The target was a STAS/SEC14 domain-containing protein from Adhaeribacter.

Target sequence: MLHKTISPHFENECCSIEHHPDAGCVMMTWKGLLPSQAFREIYMQALSLFRMHGYSKLLTDARRMKTIGSADAEWVISYWMPSAIAAGFRFNAIVESDYIFNQDSLNNIIEKTDPLLVTFKYFKDPETALFWLKSC

Starting antibody Fv, numbered sequentially along each chain: VH: QVQLKQSGAELMKPGASVKISCKATGYTFDNYVIEWVKQRPGHGLEWIGEIHPDVGFTNYNEKFKGKATLTADTSSNTAYMQLSSLTSEDSAVYYCARLDFYSEGGPYYLRMKFWGQGTSVTVSS VL: DIQLTQSPASLSASVGETVTITCRASGNVLYFLAWYQQKQGKSPQLLVYNAKNLADGVPSRFSGSGSGTQYSLKINSLQPEDFGNYYCQHLGGAYNTFGGGTKLELK

Predicted complex (target, then binder):
């Protein structure tokens, strides 16, 4: 039986991942604090889904996401992002965090990513984010 | 000058384990990823996995999960690969290499410019 | 995962000739493709990264090209030191994949 979008593809203490075949996207729902091993595990799962299914789109629900540590942000910028772009990643809808310091962490990652290679857009809620991703 | 110096050749029996070292000099070890590559005689190059020494995160080729274990000691600037349950299929030269990044707002790249000299592992029966 | 197919598997050529080695990917690698030279008993040496960028110290007679799934390494005016093995590589994060190699021999 094929895995359905009703269950998460993968889940750990900091995030659940599902994929949405209709929209061609990977969906991350972040839960709070970000232990480094768990944080990087989620990103590598997303990369696997990009490669496995040819998806190009990521929905990042960051509403409950706490601050990304500086070593982990640098890892996203310098290692994960090039790898994801090579795997076909192009569009990231980010549902805004309620935590002010996490927005700075996310903005740093966005500022250091070539906007010709990945398009980032902020949203207030996941429904409008998903609607935008479907139009990409 | 960036250098990766690997431990010497190993002659091993089937079923044993071996640990290969890769000592880094000439750069800040914690800031770079170490890649591991296998080369059997008459076969090409095969990626095993990588280790991120700053937090110890590892990423493996699925084929090598359970066979290879990657670790790093930041106090000695040394990466290690342990191979377990050796068979004749594990007889190969093993390389470590440093993965370089470039992200100055331009085109990204990933490249492996600096390689160790290789460590020959021979598994006899 | 991405598979890389190099051709030809072996190639004989004379000093002064121009040769081209190809690398076909089973999926789009978006220019994250590298080329290596390996001499007998030595470590691989990086020649090209990002499909077309020469590594430091590599002679300009080497050039890389391609996009999407099709890539080539061209060697103009072969020199005696150019004989050896050549490998392409895709650096895709979760998957680092090498081609099967091309042996370049003196005719």

All structures and binding effects described here were computed rather than measured.

The first mutant was light-chain Y31I+G93Q. Y31 had grazed target L117, and the G93 backbone had hydrogen-bonded to target Y79. The pair was predicted to be very harmful, so the starting design remained the parent sequence, the best so far and the basis for the next mutant. No reliable pose emerged. Glutamine may have crowded a close backbone approach, although neither mutation was isolated.

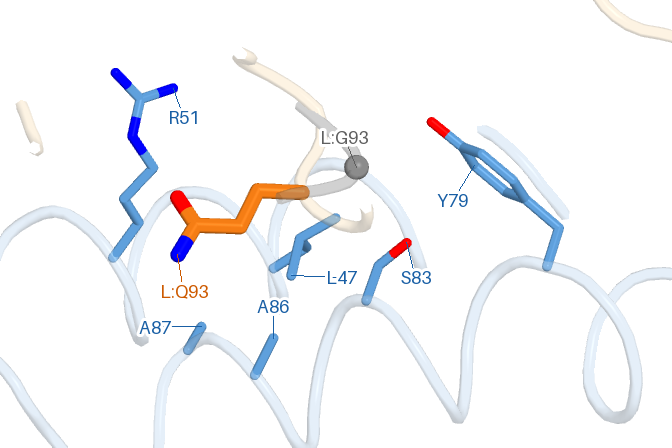
Light-chain G93Q with target R51, Y79 and S83; in close-ups, the old side chain is gray, the new one orange and target residues blue. The close-ups each come from a single predicted structure, whose polar contacts are dashed; some don't hold up in repeat predictions, and the text doesn't count them.

Heavy-chain V55I + light-chain A94P replaced a valine that lay against target R40 and bonded through its backbone to Q37, and an alanine that rested on target L47. The modelled interaction got stronger, and both mutations entered the parent sequence. I55 contacted target S36 and R40 without the Q37 bond, while P94 stayed on target L47. Extra nonpolar surface from isoleucine, a loop stiffened by proline, or both could account for the gain.

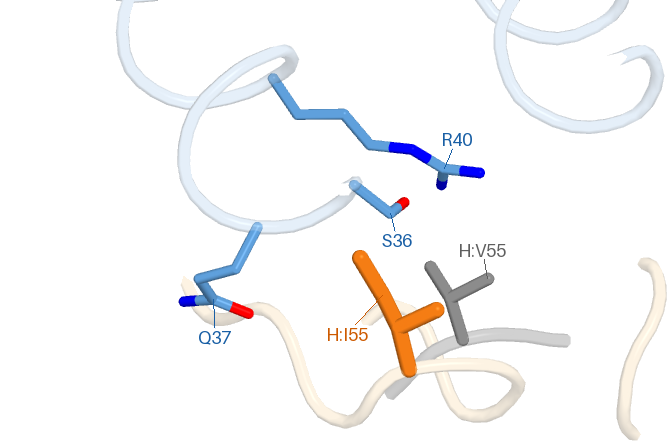
Heavy-chain V55I with target S36, Q37 and R40.

Next came heavy-chain Y108I + light-chain G92V. Y108 had nestled among target M81, P82, I85, T113 and L117, hydrogen-bonding to T113 and the K112 backbone; the G92 backbone had bonded to target R51. A large predicted loss followed, and the pair was discarded. The complex could not be modelled confidently. Isoleucine lacks tyrosine's reach and hydroxyl, and valine may have strained the light-chain loop.

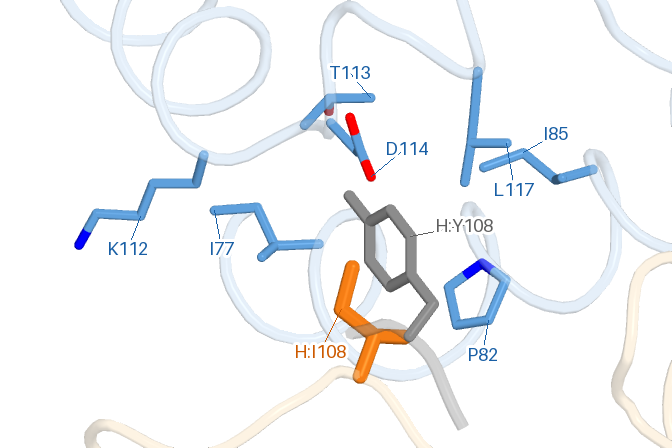
Heavy-chain Y108I, overlaid on the parent pose, with target P82, I85, K112 and T113.

In heavy-chain F57L + light-chain L30M, the original phenylalanine had covered target Q37, R40, E41 and M44, and the original leucine had brushed target I85, R90 and L117. This mutant was predicted to be helpful and became the parent sequence. Both new residues made only glancing contact, L57 with target R40, M44 and W75, and M30 with target I85, A86 and R90. Hydrogen bonds to the target K112 backbone and R51 passed to heavy-chain Y102 and light-chain H90, respectively. These exchanges did not clearly explain the gain.

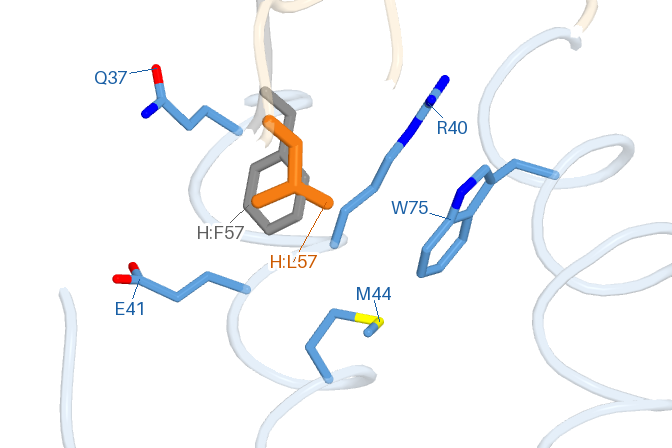
Heavy-chain F57L with target Q37, R40, E41, M44 and W75.

Heavy-chain G105R + light-chain N96T altered two residues with no persistent target contact. The modelled interaction became much weaker, and neither mutation was kept. The new residues also stayed clear of the target, but light-chain H90 and G93 lost hydrogen bonds to target R51 and S83, while other bonds formed. An indirect effect on loop shape was plausible, since glycine permits turns that arginine disfavors.

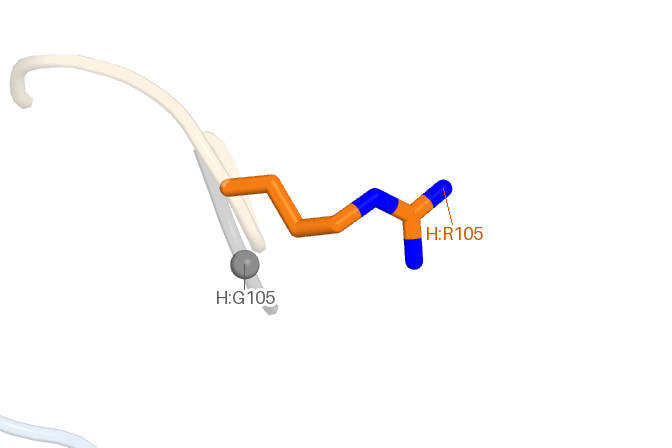
Heavy-chain G105R, with no target residue near enough to draw.

Heavy-chain Y102S+G105R changed the same glycine along with a tyrosine that had contacted target I77 and S78 and hydrogen-bonded to S78 and the K112 backbone. The predicted loss was large, leaving the parent sequence unchanged. S102 kept only its backbone bond to target S78, and R105 bonded to the target E111 backbone. That new bond apparently could not offset the missing ring, the loss of glycine's flexibility, or both.

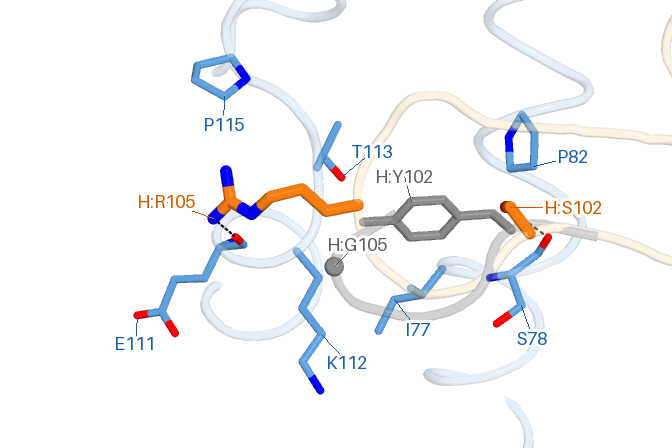
Heavy-chain Y102S+G105R with target I77, S78, E111 and K112.

Light-chain M30L+Y31I reverted the methionine that skimmed target I85, A86 and R90 and replaced a tyrosine with no lasting contact. Predicted to be very harmful, the pair was dropped. L30 settled on target I85 and I31 found no steady partner, while heavy-chain Y102 and light-chain H90 lost their bonds to target K112 and R51. The local contacts offered little explanation; Y31 may have supported the loop's shape.

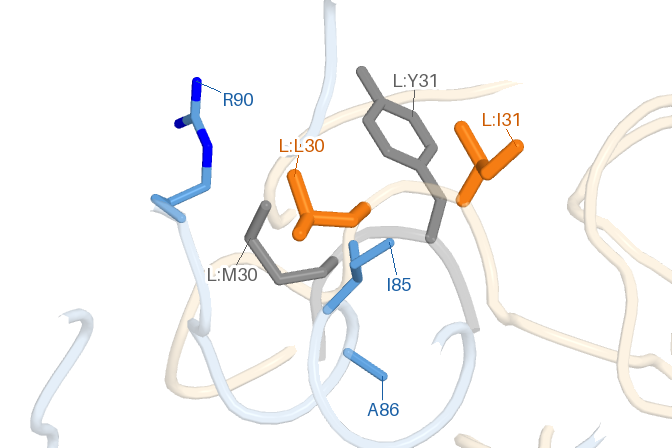
Light-chain M30L+Y31I with target I85, A86 and R90.

Heavy-chain D54R + light-chain L91I involved an aspartate salt-bridged to target R40 and a leucine just touching target A86. The modelled interaction got weaker, so the parent sequence stood. The antibody shifted: R54 bonded to the target H53 backbone, I91 grazed target R51, and heavy-chain E50 and H52 lost their bonds to target Y79 and W75, with E50 pairing with target R51 instead. Placing a positive charge opposite target R40 probably encouraged the shift.

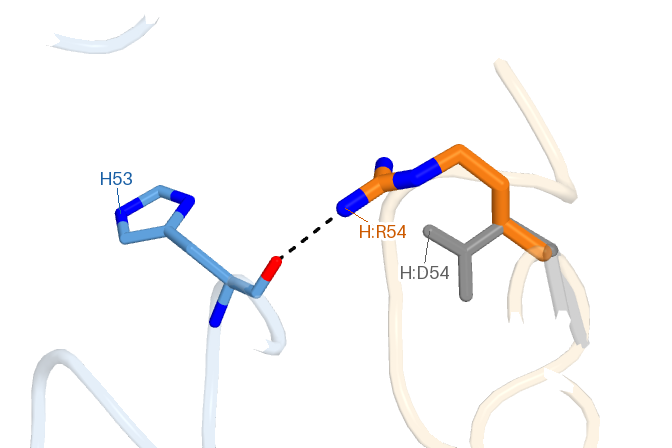
Heavy-chain D54R with target H53, the parent antibody overlaid on the mutant pose.

Heavy-chain G105R+G106N replaced adjacent CDR-H3 glycines, neither in steady contact with the target. The result was a large predicted loss, and both glycines were retained. No dependable pose was available to interpret. Every mutant containing G105R had fared poorly, suggesting that the loop needed glycine there, although that mutation was never tested alone.

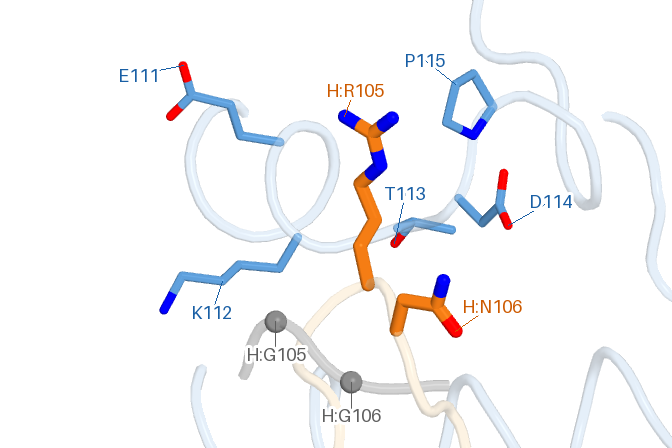
Heavy-chain G105R+G106N with target E111 through P115.

Heavy-chain G105R + light-chain Y31I likewise changed residues lacking stable target contacts. It was predicted to be strongly harmful and was set aside. Neither replacement engaged the target, yet hydrogen bonds from heavy-chain Y102 and light-chain H90 and G93 to target K112, R51 and S83 disappeared. One or both original residues may have helped position the contacting loops.

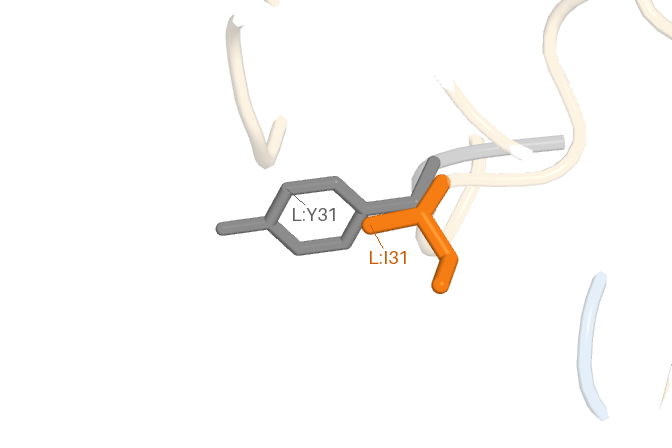
Light-chain Y31I, with no target residue within drawing range.

Heavy-chain L99H+F101M exchanged two residues pressed against target Y79, with F101 also touching target S78. The modelled interaction became much stronger, making this mutant the parent sequence. H99 and M101 both still contacted target Y79, and light-chain M30 closed on target R90, although heavy-chain Y102 released target I77 and K112. A flat, polar histidine and a flexible methionine may have fitted around the target tyrosine better, but their contributions were not separated.

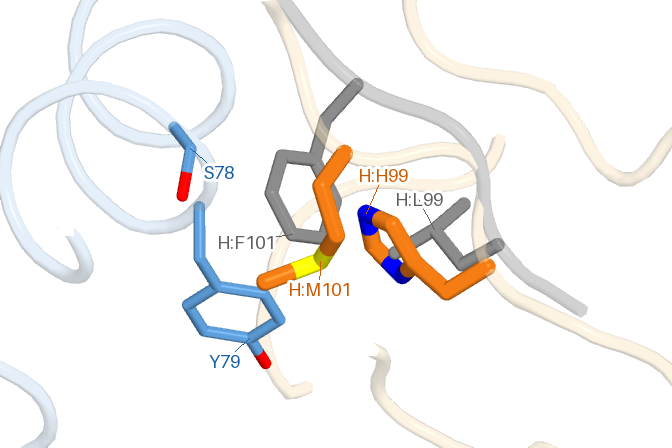
Heavy-chain L99H+F101M with target S78 and Y79.

Heavy-chain D54Y+Y108D changed the salt-bridge partner of target R40 and the tyrosine that now lay across target M81, P82, I85, D114 and L117, bonding to the D114 backbone. A large loss was predicted, and the mutant was not retained. Its placement was uncertain. Y54 could not form a salt bridge, and a short, charged D108 probably suited neither the nonpolar patch nor the nearby target D114.

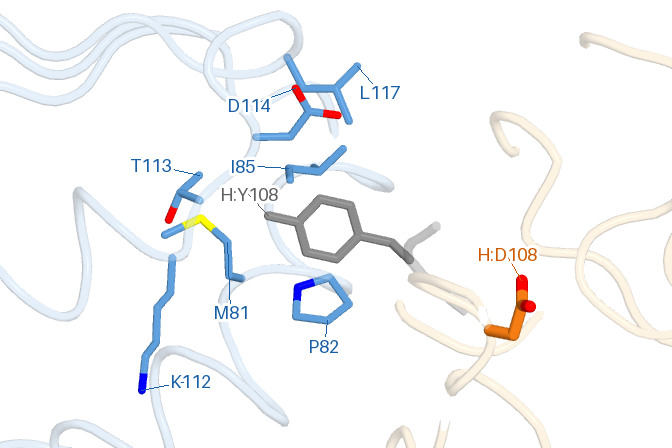
Heavy-chain Y108D, overlaid on the parent pose, with target M81, P82, I85, D114 and L117.

In heavy-chain I55T + light-chain Y95V, the isoleucine had contacted target S36 and R40, and the tyrosine had leaned on target R51. The modelled interaction weakened sharply, and the parent sequence was kept. T55 held target R40 and regained the backbone bond to Q37, but V95 had no steady contact, and light-chain H90 lost its bond to target R51. Removing an aromatic ring from beside that arginine was a likely cost, possibly compounded by the smaller, polar threonine.

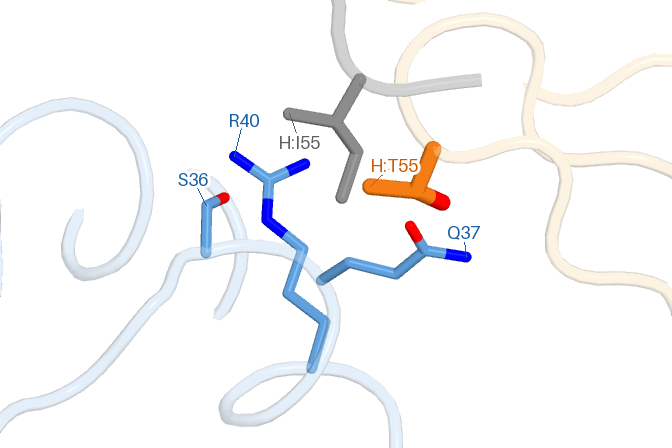
Heavy-chain I55T with target S36, Q37 and R40.

Heavy-chain Y108R + light-chain F32Y replaced the tyrosine on the patch around target P82 and I85 and a phenylalanine on target I85 and A86. The combination was predicted to be very harmful and was rejected. No well-defined complex resulted. Both mutations added polarity opposite largely nonpolar surface, where a charge or hydroxyl may have been costly to bury.

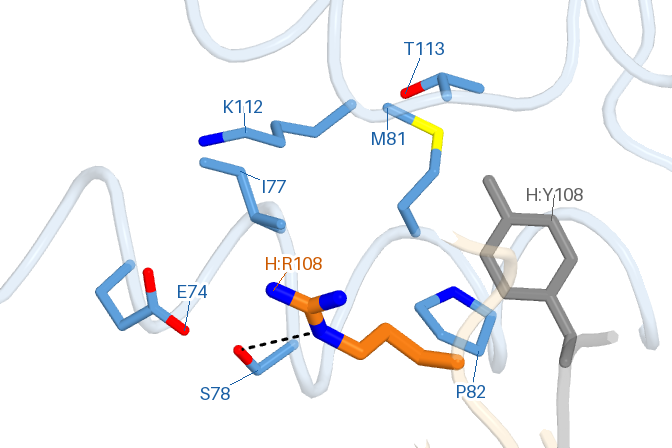
Heavy-chain Y108R with target E74, M81, P82 and K112.

Light-chain G92Y+Y95W enlarged a glycine lying close to target R51 and S83 and the tyrosine against R51. The predicted loss was large, and neither mutation was carried forward. New contacts could not be assigned reliably. Crowding was plausible, consistent with the earlier mutant containing G92V, though the tryptophan could also have contributed.

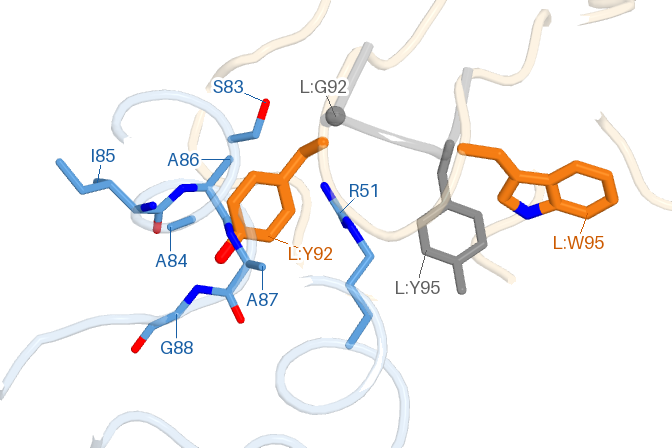
Light-chain G92Y+Y95W, overlaid on the parent pose, with target R51 and S83 through G88.

Heavy-chain V33I+M101F altered two residues touching target Y79, restoring the starting phenylalanine at 101. The modelled interaction got much weaker, leaving the parent sequence in place. I33 still met target Y79, but F101 rested on target S78 instead, and heavy-chain Y102 lost its backbone bond to S78. The added bulk may have overfilled the space around target Y79.

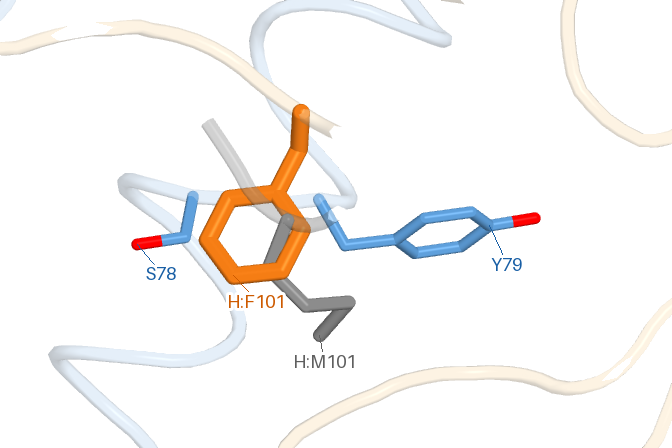
Heavy-chain M101F with target S78 and Y79.

The best design combined heavy-chain V55I+F57L+L99H+F101M with light-chain L30M+A94P. It had a confidently modelled interface and a large predicted gain over the start.

Final sequence: VH: QVQLKQSGAELMKPGASVKISCKATGYTFDNYVIEWVKQRPGHGLEWIGEIHPDIGLTNYNEKFKGKATLTADTSSNTAYMQLSSLTSEDSAVYYCARHDMYSEGGPYYLRMKFWGQGTSVTVSS VL: DIQLTQSPASLSASVGETVTITCRASGNVMYFLAWYQQKQGKSPQLLVYNAKNLADGVPSRFSGSGSGTQYSLKINSLQPEDFGNYYCQHLGGPYNTFGGGTKLELK

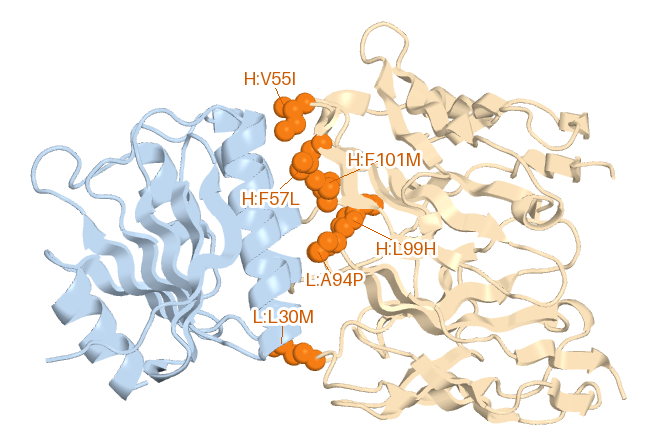
The final complex, with the target pale blue, the antibody pale orange and side chains differing from the start as orange spheres.

Overall, the predictions favored a snug fit around target Y79, supplied by heavy-chain V33, H99 and flexible M101, with hydrogen bonds from heavy-chain E50 to target Y79 and heavy-chain H52 to target W75. They favored aromatic rings, heavy-chain Y108 and light-chain F32, on the nonpolar patch around target I85, and heavy-chain Y102 against target S78. Target R40 was best matched by acidic heavy-chain D54 beside nonpolar I55, target L47 by compact light-chain P94, and target R51 by light-chain Y95 and hydrogen-bonding H90. Heavy-chain E104 added a salt bridge to target K112.

The predictions disfavored mutants that removed the charge at heavy-chain 54, the ring at heavy-chain 102 or 108, or the tyrosine at light-chain 95. They also disfavored those replacing light-chain G92 or G93 and, despite little direct contact, heavy-chain G105 or light-chain Y31. Because mutations came in pairs, each single-position preference remained an inference.